Q: The target is a tetratricopeptide repeat protein from Phycisphaerae, possibly a single domain of it: MSERIEQLQKLLETDPNDPFCLYGLAQEYGKEDDHEQAVAWYDRTLEADANYCYAYYHKAKSLDELDRTEEARETLERGIERAQAVGDEKALGELAGYLDALT
The starting antibody Fv, with each chain numbered sequentially, is: VH: QVQLQQSGAEVKKPGESLKISCKGSGYSRTGGSIGWVRQMPGKGLEWMGIIWRRAGIIRYSPSFQGQVTISADKSISTAYMQWSSLKASDTAMYYCARMSYYFGPGDYGPSILAYDIWGQGTMVTVSS VL: DIQMTQSPSTLSASVGDRVTITCRASQSIDDNLAWYQQKPGKAPKLLIYQASNLQSGVPSRFSGSESGTEFTLTISSLQPDDFATYYCQQVYDVKHTFGQGTKLEIK

Predicted starting complex, target first:
Amino acid sequence: MSERIEQLQKLLETDPNDPFCLYGLAQEYGKEDDHEQAVAWYDRTLEADANYCYAYYHKAKSLDELDRTEEARETLERGIERAQAVGDEKALGELAGYLDALT
Amino acid sequence: QVQLQQSGAEVKKPGESLKISCKGSGYSRTGGSIGWVRQMPGKGLEWMGIIWRRAGIIRYSPSFQGQVTISADKSISTAYMQWSSLKASDTAMYYCARMSYYFGPGDYGPSILAYDIWGQGTMVTVSS
Amino acid sequence: DIQMTQSPSTLSASVGDRVTITCRASQSIDDNLAWYQQKPGKAPKLLIYQASNLQSGVPSRFSGSESGTEFTLTISSLQPDDFATYYCQQVYDVKHTFGQGTKLEIK
């Protein structure tokens, strides 16, 4: 886990805006239950690629774990918009399903 | 207890309109998305479409696109299916079912979906 | 669109038999597959979600597995209550396609 974070950080030294690495880092912090850091790195992912649909899903999950439920809802709504715009029907169903399940 | 209660059986003539309902109750009357499934007499299950009630998103099977309308009320506790002009071939059992969101293990993959709660069915008979 | 091909259409078996029912997807759907049981005059009942996870209250003689795009429902020792029709369903995309069903009959 911490070894994985170090590996991703090293890769980011070469390409600081690689959305795959940024997303991977966010995922690793989430696995460590560090949801504040996870949210921050999902935000960095979305700055690099606003169409990274699963970043909205997992950001919302981390926000929900932090009891920031309204922010989670807003994040899912943004993800739904982007999934529709790019035609990602699989991500759309998962984002919409999570929105229905939230609170 | 989460339950789906469907409206009663209908006997109709070709050309008539119809709106059937699926009302959720229990711990989360709005939890999960509502799918609709047709079963013609002696035949298998056919997925017709789904509504994600909070997002207001509706998707249809290609076979049913333009043939029926799926909707929900403002409170999102009741989902509907309607026909503007019934045909004899619409004679079937119609189920609604809740697509629920399962919390998977700590893996960060998409959440698990399945139709875990089913309504009792609404029999629709269309005959001249 | 994703097609689900279920086989066999009808299966005759005896109490105590091990039976398998197969469902094949026209493309990769990961583990986004559910299995349902339906008895005459009743709504379908969820048995298995996520290809291999047993729904609460479903007997342990039921199991699900996957290999690539092929999914298998297994009943390890058939009981009288298991004679029914079985359906697979993909829930990978927004169009949640069913297989055509397998009727399991007493031999």
């Amino acid at each position: 886990m911490s070894e994985r974070i170090e590996q991703l950080q090293k890769l980011l030294e070469t390409d600081p805006n690689d959305p795959f690495c940024l997303y991977g880092l966010a995922q690793e912090y989430g696995k460590e239950d560090d949801h504040e850091q996870a949210v921050a790195w999902y935000d960095r992912t979305l700055e690099a690629d606003a169409n990274y649909c699963y970043a909205y899903y997992h950001k919302a999950k981390s926000l929900d774990e932090l009891d920031r439920t309204e922010e989670a809802r807003e994040t899912l709504e943004r993800g739904i918009e982007r999934a529709q715009a790019v035609g990602d029907e699989k991500a759309l169903g998962e984002l919409a399903g999570y929105l229905d399940a939230l609170t | 207890q989460v339950q789906l209660q469907q409206s009663g059986a209908e006997v109709k003539k070709p050309g008539e309109s119809l709106k059937i309902s699926c009302k959720g109750s229990g711990y989360s009357r709005t939890g999960g998305s509502i799918g609709w499934v047709r079963q013609m007499p002696g035949k298998g299950l056919e997925w017709m479409g789904i509504i994600w009630r909070r997002a207001g998103i509706i998707r249809y099977s290609p076979s049913f696109q333009g043939q029926v309308t799926i909707s929900a009320d403002k409170s999102i506790s009741t989902a509907y299916m309607q026909w503007s002009s019934l045909k004899a071939s619409d004679t079937a059992m119609y189920y609604c079912a809740r697509m629920s969101y399962y919390f998977g293990p700590g893996d960060y993959g998409p959440s698990i979906l399945a139709y875990d709660i089913w309504g009792q069915g609404t029999m629709v008979t269309v005959s001249s | 669109d994703i097609q689900m091909t279920q086989s066999p259409s009808t299966l005759s078996a005896s109490v105590g038999d091990r039976v398998t029912i197969t469902c094949r997807a026209s493309q990769s759907i990961d583990d986004n597959l559910a299995w349902y049981q339906q008895k005459p005059g009743k709504a379908p009942k969820l048995l298995i979600y996520q290809a291999s996870n047993l729904q609460s209250g479903v007997p342990s003689r039921f199991s699900g597995s996957e290999s690539g795009t092929e999914f298998t429902l297994t009943i390890s020792s058939l009981q009288p209550d298991d004679f029914a029709t079985y359906y697979c369903q993909q829930v990978y995309d927004v169009k949640h396609t069913f297989g055509q069903g397998t009727k399991l009959e007493i031999k």
Where do they meet?

A: Mainly along the target's last helix. Heavy-chain Ser33, Arg53 and Arg54 hydrogen-bond to target Asp100, while heavy-chain Trp52 and Tyr101 cover the small residues Gly93, Ala96 and Gly97 between them. Heavy-chain Arg59 forms a salt bridge with target Glu89, light-chain CDR-L3 lies against Glu89 and Lys90, and heavy-chain Tyr108 reaches neighboring helices. All structures and outcomes here are computed, and none has been checked by experiment.

Q: What does heavy-chain Gly32Lys/Ser33His/Tyr101Trp do?

A: It is predicted to bind far worse than the start. No reliable complex emerges to replace the one where Gly32 brushes target Asp100, Ser33 hydrogen-bonds to it and Tyr101 covers Gly97. All three side chains grow, so crowding is plausible, but none can be singled out.

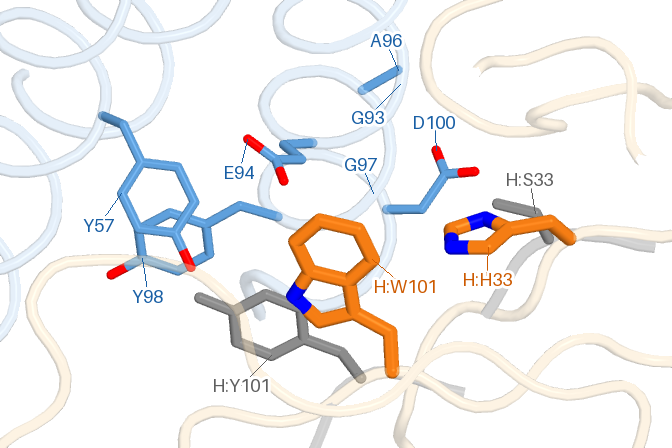
Heavy-chain Tyr101Trp and Ser33His near target Gly97 and Asp100, with old side chains gray, new ones orange and target residues blue. Dashes in these pictures mark polar contacts in a single prediction; only those that persist from model to model count as bonds in the text.

Q: And heavy-chain Ala55Asp, in CDR-H2?

A: This is computed to be highly unfavorable. Ala55 sits at the edge of target Ile80, Ala96, Leu99 and Asp100, and with aspartate the placement becomes uncertain. A carboxylate probably suits neither the hydrophobic neighbors nor the acidic one.

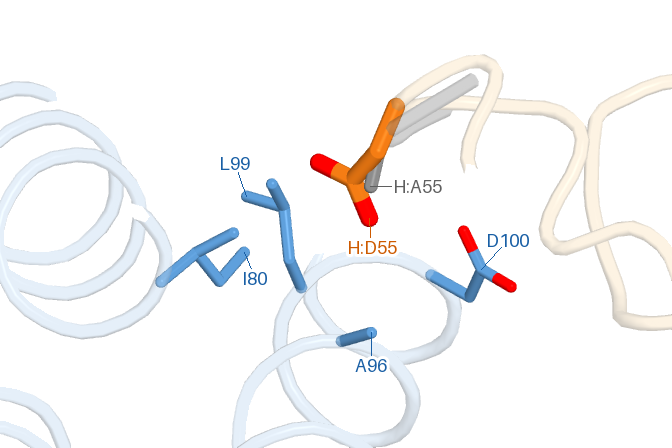
Heavy-chain Ala55Asp with target Ile80, Ala96, Leu99 and Asp100.

Q: What about heavy-chain Thr30Ser/Ser111Val with light-chain Asp30Gly?

A: The variant underperforms in silico and has no dependable binding geometry. None of the original residues touches the target consistently, so the contacts do not explain the loss.

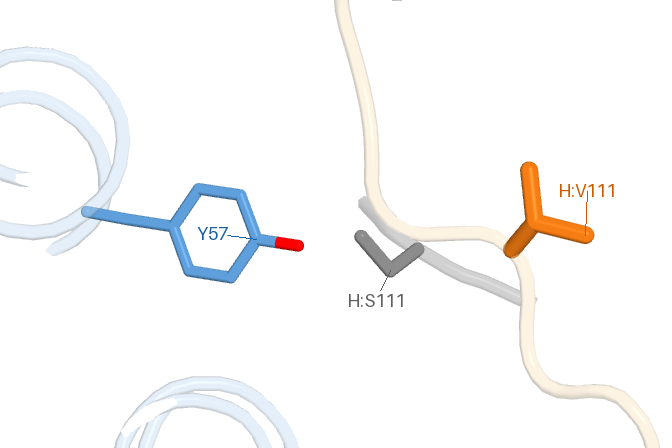
Heavy-chain Ser111Val beside target Tyr57.

Q: How does light-chain Val94Lys fare?

A: It is expected to be a weaker binder. Val94, in CDR-L3, rests against target Glu89. Lysine could in principle pair with that acid, but no trustworthy complex is obtained, so a nearby opposite charge is apparently not enough.

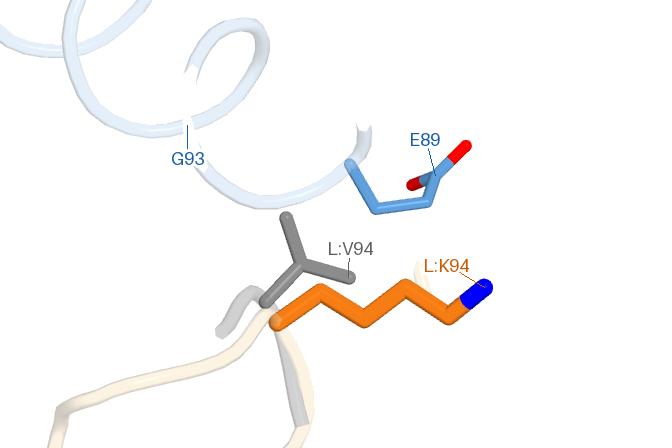
Light-chain Val94Lys near target Glu89 and Gly93.

Q: What happens with heavy-chain Tyr108Thr and light-chain Tyr92Asn?

A: Predicted binding is about unchanged, and the start remains the running best. Threonine gives up the tyrosine's contacts with target Gln27, Gly30, Lys31 and His58. On the light chain, Asn92 hydrogen-bonds to target Lys90 where tyrosine leaned on it, and Asp30 gains a salt bridge to the same lysine. Gains and losses may cancel.

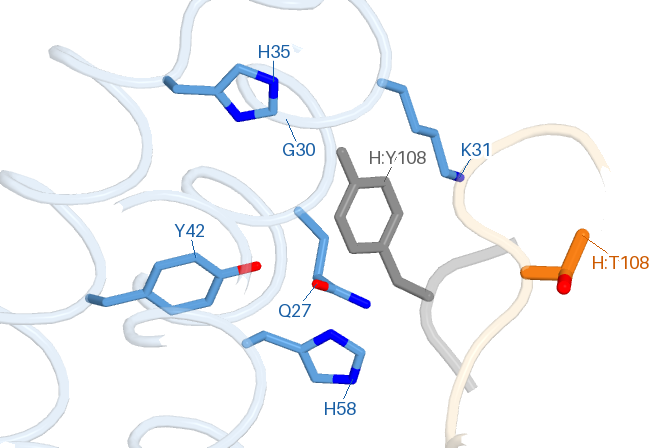
Heavy-chain Tyr108Thr with target Gln27, Gly30, Lys31 and His58.

Q: And heavy-chain Asp107Ser, in CDR-H3?

A: It outperforms the start in silico and becomes the running best. Aspartate only grazes target Lys61, serine grazes Lys61 and His58, and heavy-chain Tyr108 loses some packing against Gly30 and His58. These contacts offer no clear reason for the gain.

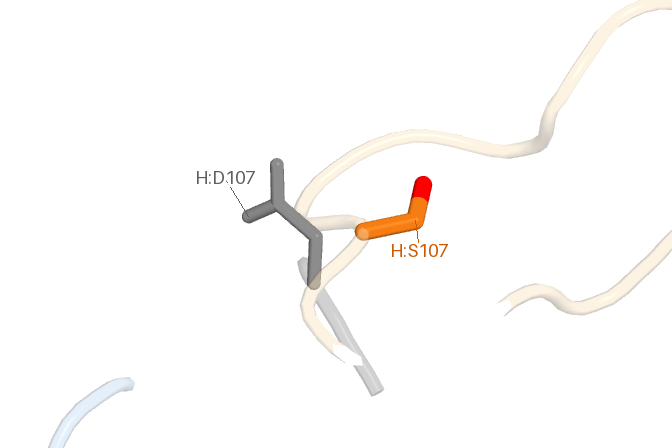
Heavy-chain Asp107Ser, with no target residue close enough to be drawn.

Q: On that background, what does heavy-chain Arg53Gln/Tyr101Phe do?

A: The pair is predicted to bind better and is carried forward. Position 53 bonds to target Asp100 through its backbone, which glutamine preserves. Phe101 keeps the tyrosine's contacts with target Gly97, Tyr98 and Ala101 and adds Tyr57. A ring without a hydroxyl may suit this largely nonpolar patch, though either mutation could be responsible.

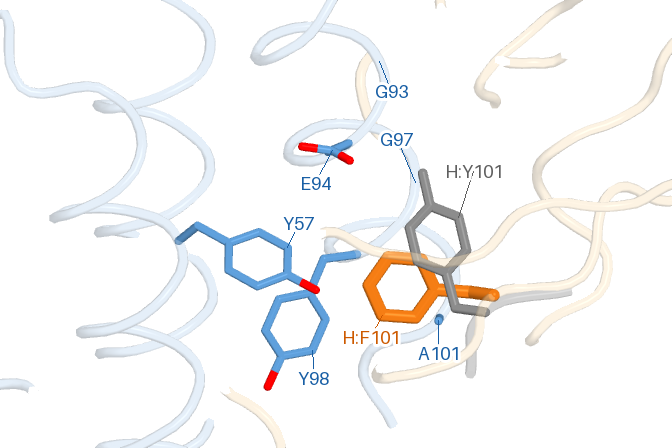
Heavy-chain Tyr101Phe among target Tyr57, Gly97, Tyr98 and Ala101.

Q: What about heavy-chain Trp52Tyr with light-chain Asn32Tyr?

A: Together they are computed to be favorable, giving a new running best. Trp52 covers target Gly93, Ala96 and Asp100, whereas the smaller tyrosine lies over Ala96 and Gly97. In CDR-L1, Asn32 has no lasting contact, but Tyr32 hydrogen-bonds to target Lys90 and Glu94 and rests against the latter, as heavy-chain Phe101 now does too. The longer reach of Tyr32 plausibly helps, but its share is not isolated.

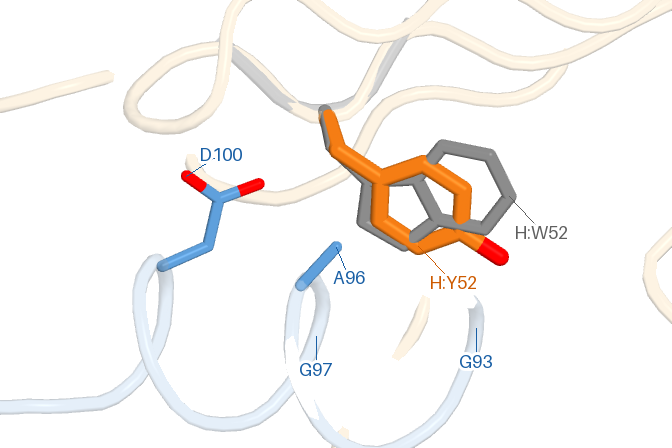
Heavy-chain Trp52Tyr over target Gly93, Ala96, Gly97 and Asp100.

Q: How does heavy-chain Ser107Gln compare?

A: It is computed to be roughly neutral, so serine stays. Both side chains merely skim target Lys61, which suggests room for uncharged polar residues of different lengths.

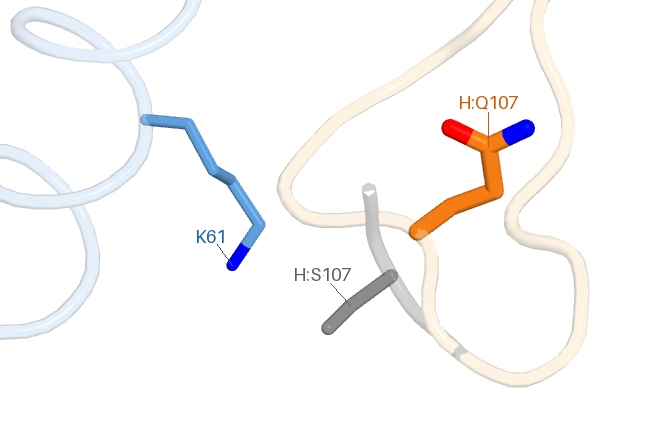
Heavy-chain Ser107Gln near target Lys61.

Q: And heavy-chain Tyr52Lys?

A: A much weaker binder is expected. The ring lying on target Ala96 and Gly97 is gone, and the complex is no longer placed with any certainty. Such small residues leave a flat helix surface, which probably suits tryptophan or tyrosine better than a flexible, charged chain.

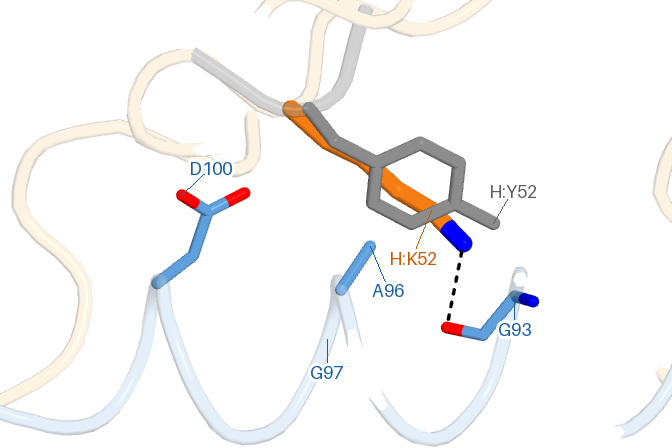
Heavy-chain Tyr52Lys with target Gly93, Ala96, Gly97 and Asp100.

Q: What does heavy-chain Ser33Arg do?

A: It is predicted to bind far worse. Arginine still touches target Asp100 but loses the serine's hydrogen bond and forms no salt bridge. Heavy-chain Phe101 also leaves Glu94, and new contacts from heavy-chain Ala55 and light-chain Asp93 do not compensate. This CDR-H1 position seems to need a short hydrogen-bond donor.

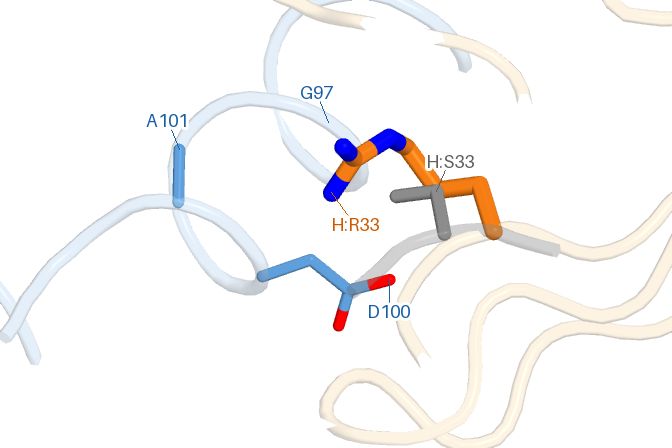
Heavy-chain Ser33Arg beside target Gly97, Asp100 and Ala101.

Q: What about heavy-chain Ile57Asp with light-chain Tyr32Asp/Val94Lys?

A: The variant underperforms badly in silico. Asp57 retains little of the isoleucine's contact with target Leu92. Asp32 loses the hydrogen bonds to Lys90 and Glu94, and puts a negative charge near that glutamate. Lys94 lies against Glu89, as valine does, without a salt bridge. A few contacts appear elsewhere, but any of the three mutations could contribute to the drop.

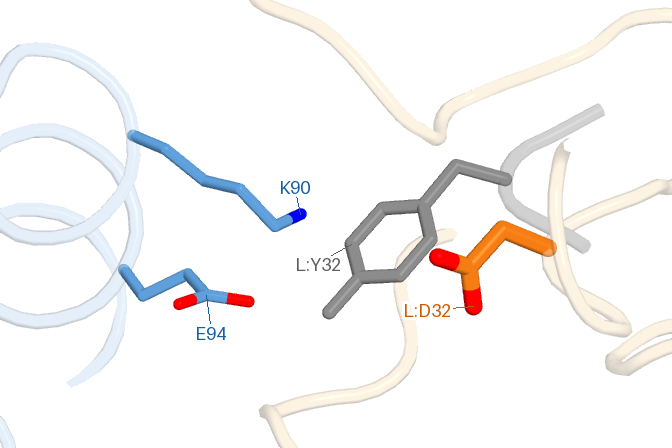
Light-chain Tyr32Asp near target Lys90 and Glu94.

Q: And light-chain Val94Thr?

A: This is expected to be a stronger binder and takes over as the running best. Threonine has nearly the shape of valine, but its hydroxyl can donate a hydrogen bond, and one forms with target Glu89. That likely explains the gain, and heavy-chain Tyr52 also extends its contact to Gly93.

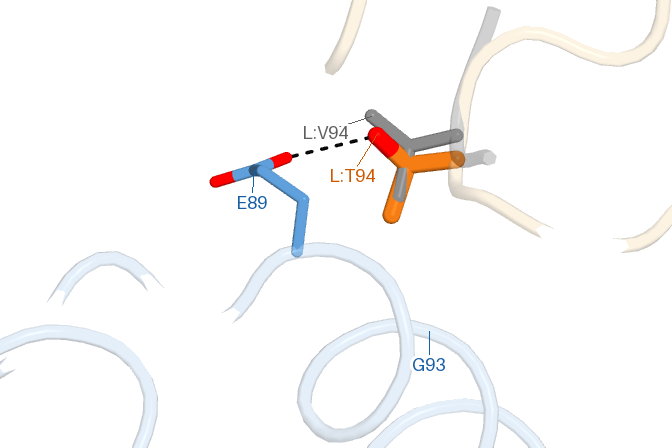
Light-chain Val94Thr with target Glu89 and Gly93.

Q: How does heavy-chain Gly32Ala fare?

A: Predicted binding hardly moves, and glycine is kept. Either residue only brushes target Asp100, so the methyl group seems tolerated without adding anything.

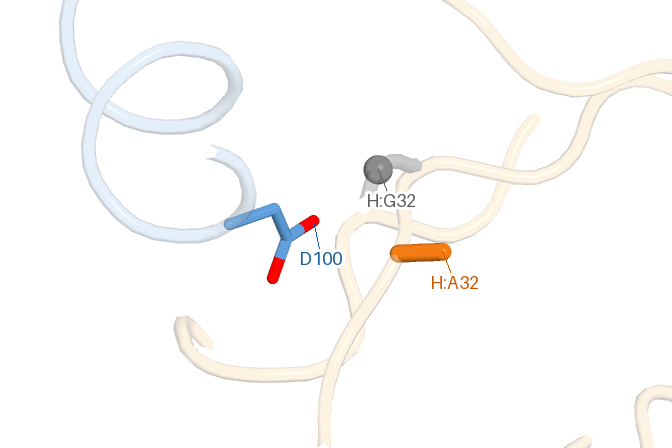
Heavy-chain Gly32Ala near target Asp100.

Q: What happens with heavy-chain Pro110Ser and light-chain Asp30Glu/Asp93Asn?

A: The combination is predicted to bind better and becomes the running best. Ser110 gives up the proline's contact with target Tyr57. Glu30 forms a salt bridge with Lys90, which the shorter aspartate only grazes in the preceding design, and Asn93 settles against Glu89, perhaps more easily without a negative charge. Heavy-chain Tyr108 gains a hydrogen bond to target Tyr42, and light-chain Thr94 adds packing against Glu89. The credit cannot be divided among the mutations.

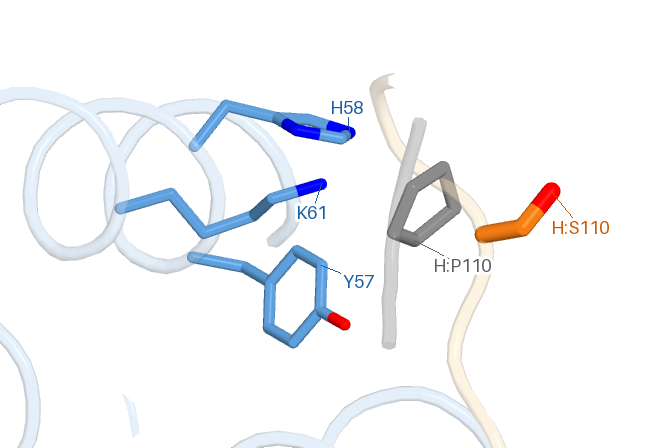
Heavy-chain Pro110Ser near target Tyr57, His58 and Lys61.

Q: And heavy-chain Gly32Ser/Ile57Val?

A: It performs about the same in silico and is not adopted. Ser32 stays marginal to target Asp100, while Val57 sits against Leu92, which isoleucine by now only skims. Heavy-chain Ala55 gains contacts with Ala96 and Asp100, but light-chain Tyr32 loses its bond to Lys90 and Thr94 its packing against Glu89, possibly an even trade.

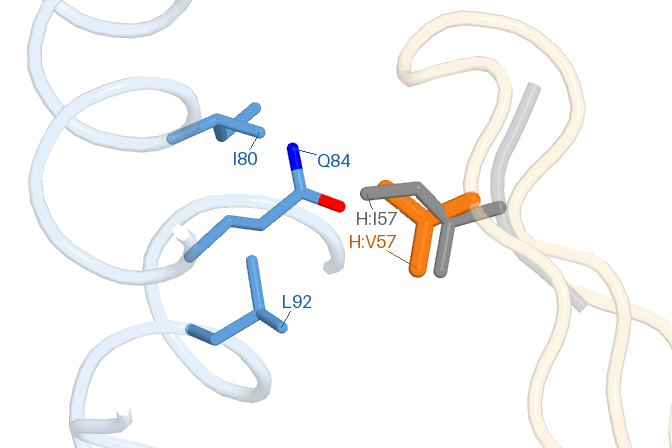
Heavy-chain Ile57Val with target Ile80, Gln84 and Leu92.

Q: Which design is best overall?

A: The one carrying heavy-chain Trp52Tyr/Arg53Gln/Tyr101Phe/Asp107Ser/Pro110Ser and light-chain Asp30Glu/Asn32Tyr/Asp93Asn/Val94Thr. It is predicted to bind far better than the start, with a confidently modelled interface: VH: QVQLQQSGAEVKKPGESLKISCKGSGYSRTGGSIGWVRQMPGKGLEWMGIIYQRAGIIRYSPSFQGQVTISADKSISTAYMQWSSLKASDTAMYYCARMSFYFGPGSYGSSILAYDIWGQGTMVTVSS VL: DIQMTQSPSTLSASVGDRVTITCRASQSIEDYLAWYQQKPGKAPKLLIYQASNLQSGVPSRFSGSESGTEFTLTISSLQPDDFATYYCQQVYNTKHTFGQGTKLEIK

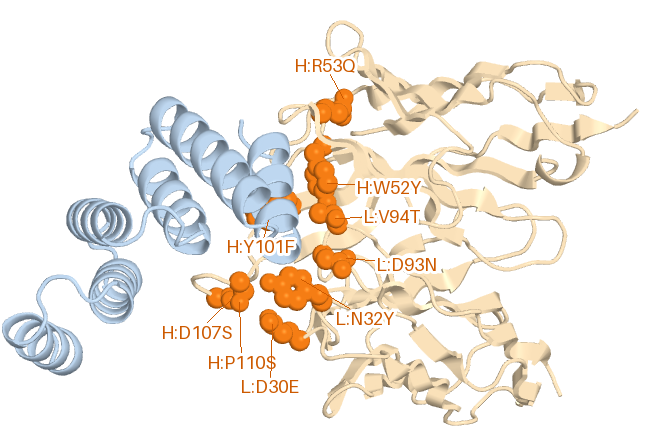
The final complex, with the target pale blue, the binder pale orange and side chains that differ from the start as orange spheres.

Q: What does this target want from a binder?

A: The predictions favor aromatic rings over the flat middle of its last helix, with heavy-chain Tyr52 on target Gly93, Ala96 and Gly97, and Phe101 spanning Gly97, Tyr98 and Tyr57. Heavy-chain Phe103 extends that cover to Lys61 and Tyr98. Target Asp100 is held by a small donor, heavy-chain Ser33, and by the backbone of positions 53 and 54, while Arg54 also bonds to the backbone of Leu99 and Leu102.

At the helix's charged end, the predictions favor polar partners of suitable reach: heavy-chain Arg59 and light-chain Thr94 for target Glu89, light-chain Glu30 for Lys90, and light-chain Tyr32 for both Lys90 and Glu94, with heavy-chain Ser111 also bonding to Glu94. Heavy-chain position 32 accepts small residues, and 107 does better with serine or glutamine than with aspartate.

They disfavor aspartate at heavy-chain 55, lysine at heavy-chain 52 or light-chain 94, and arginine at heavy-chain 33. Even beside the target's acids, a short hydroxyl side chain at those last two positions is predicted to serve better than a long, positively charged one.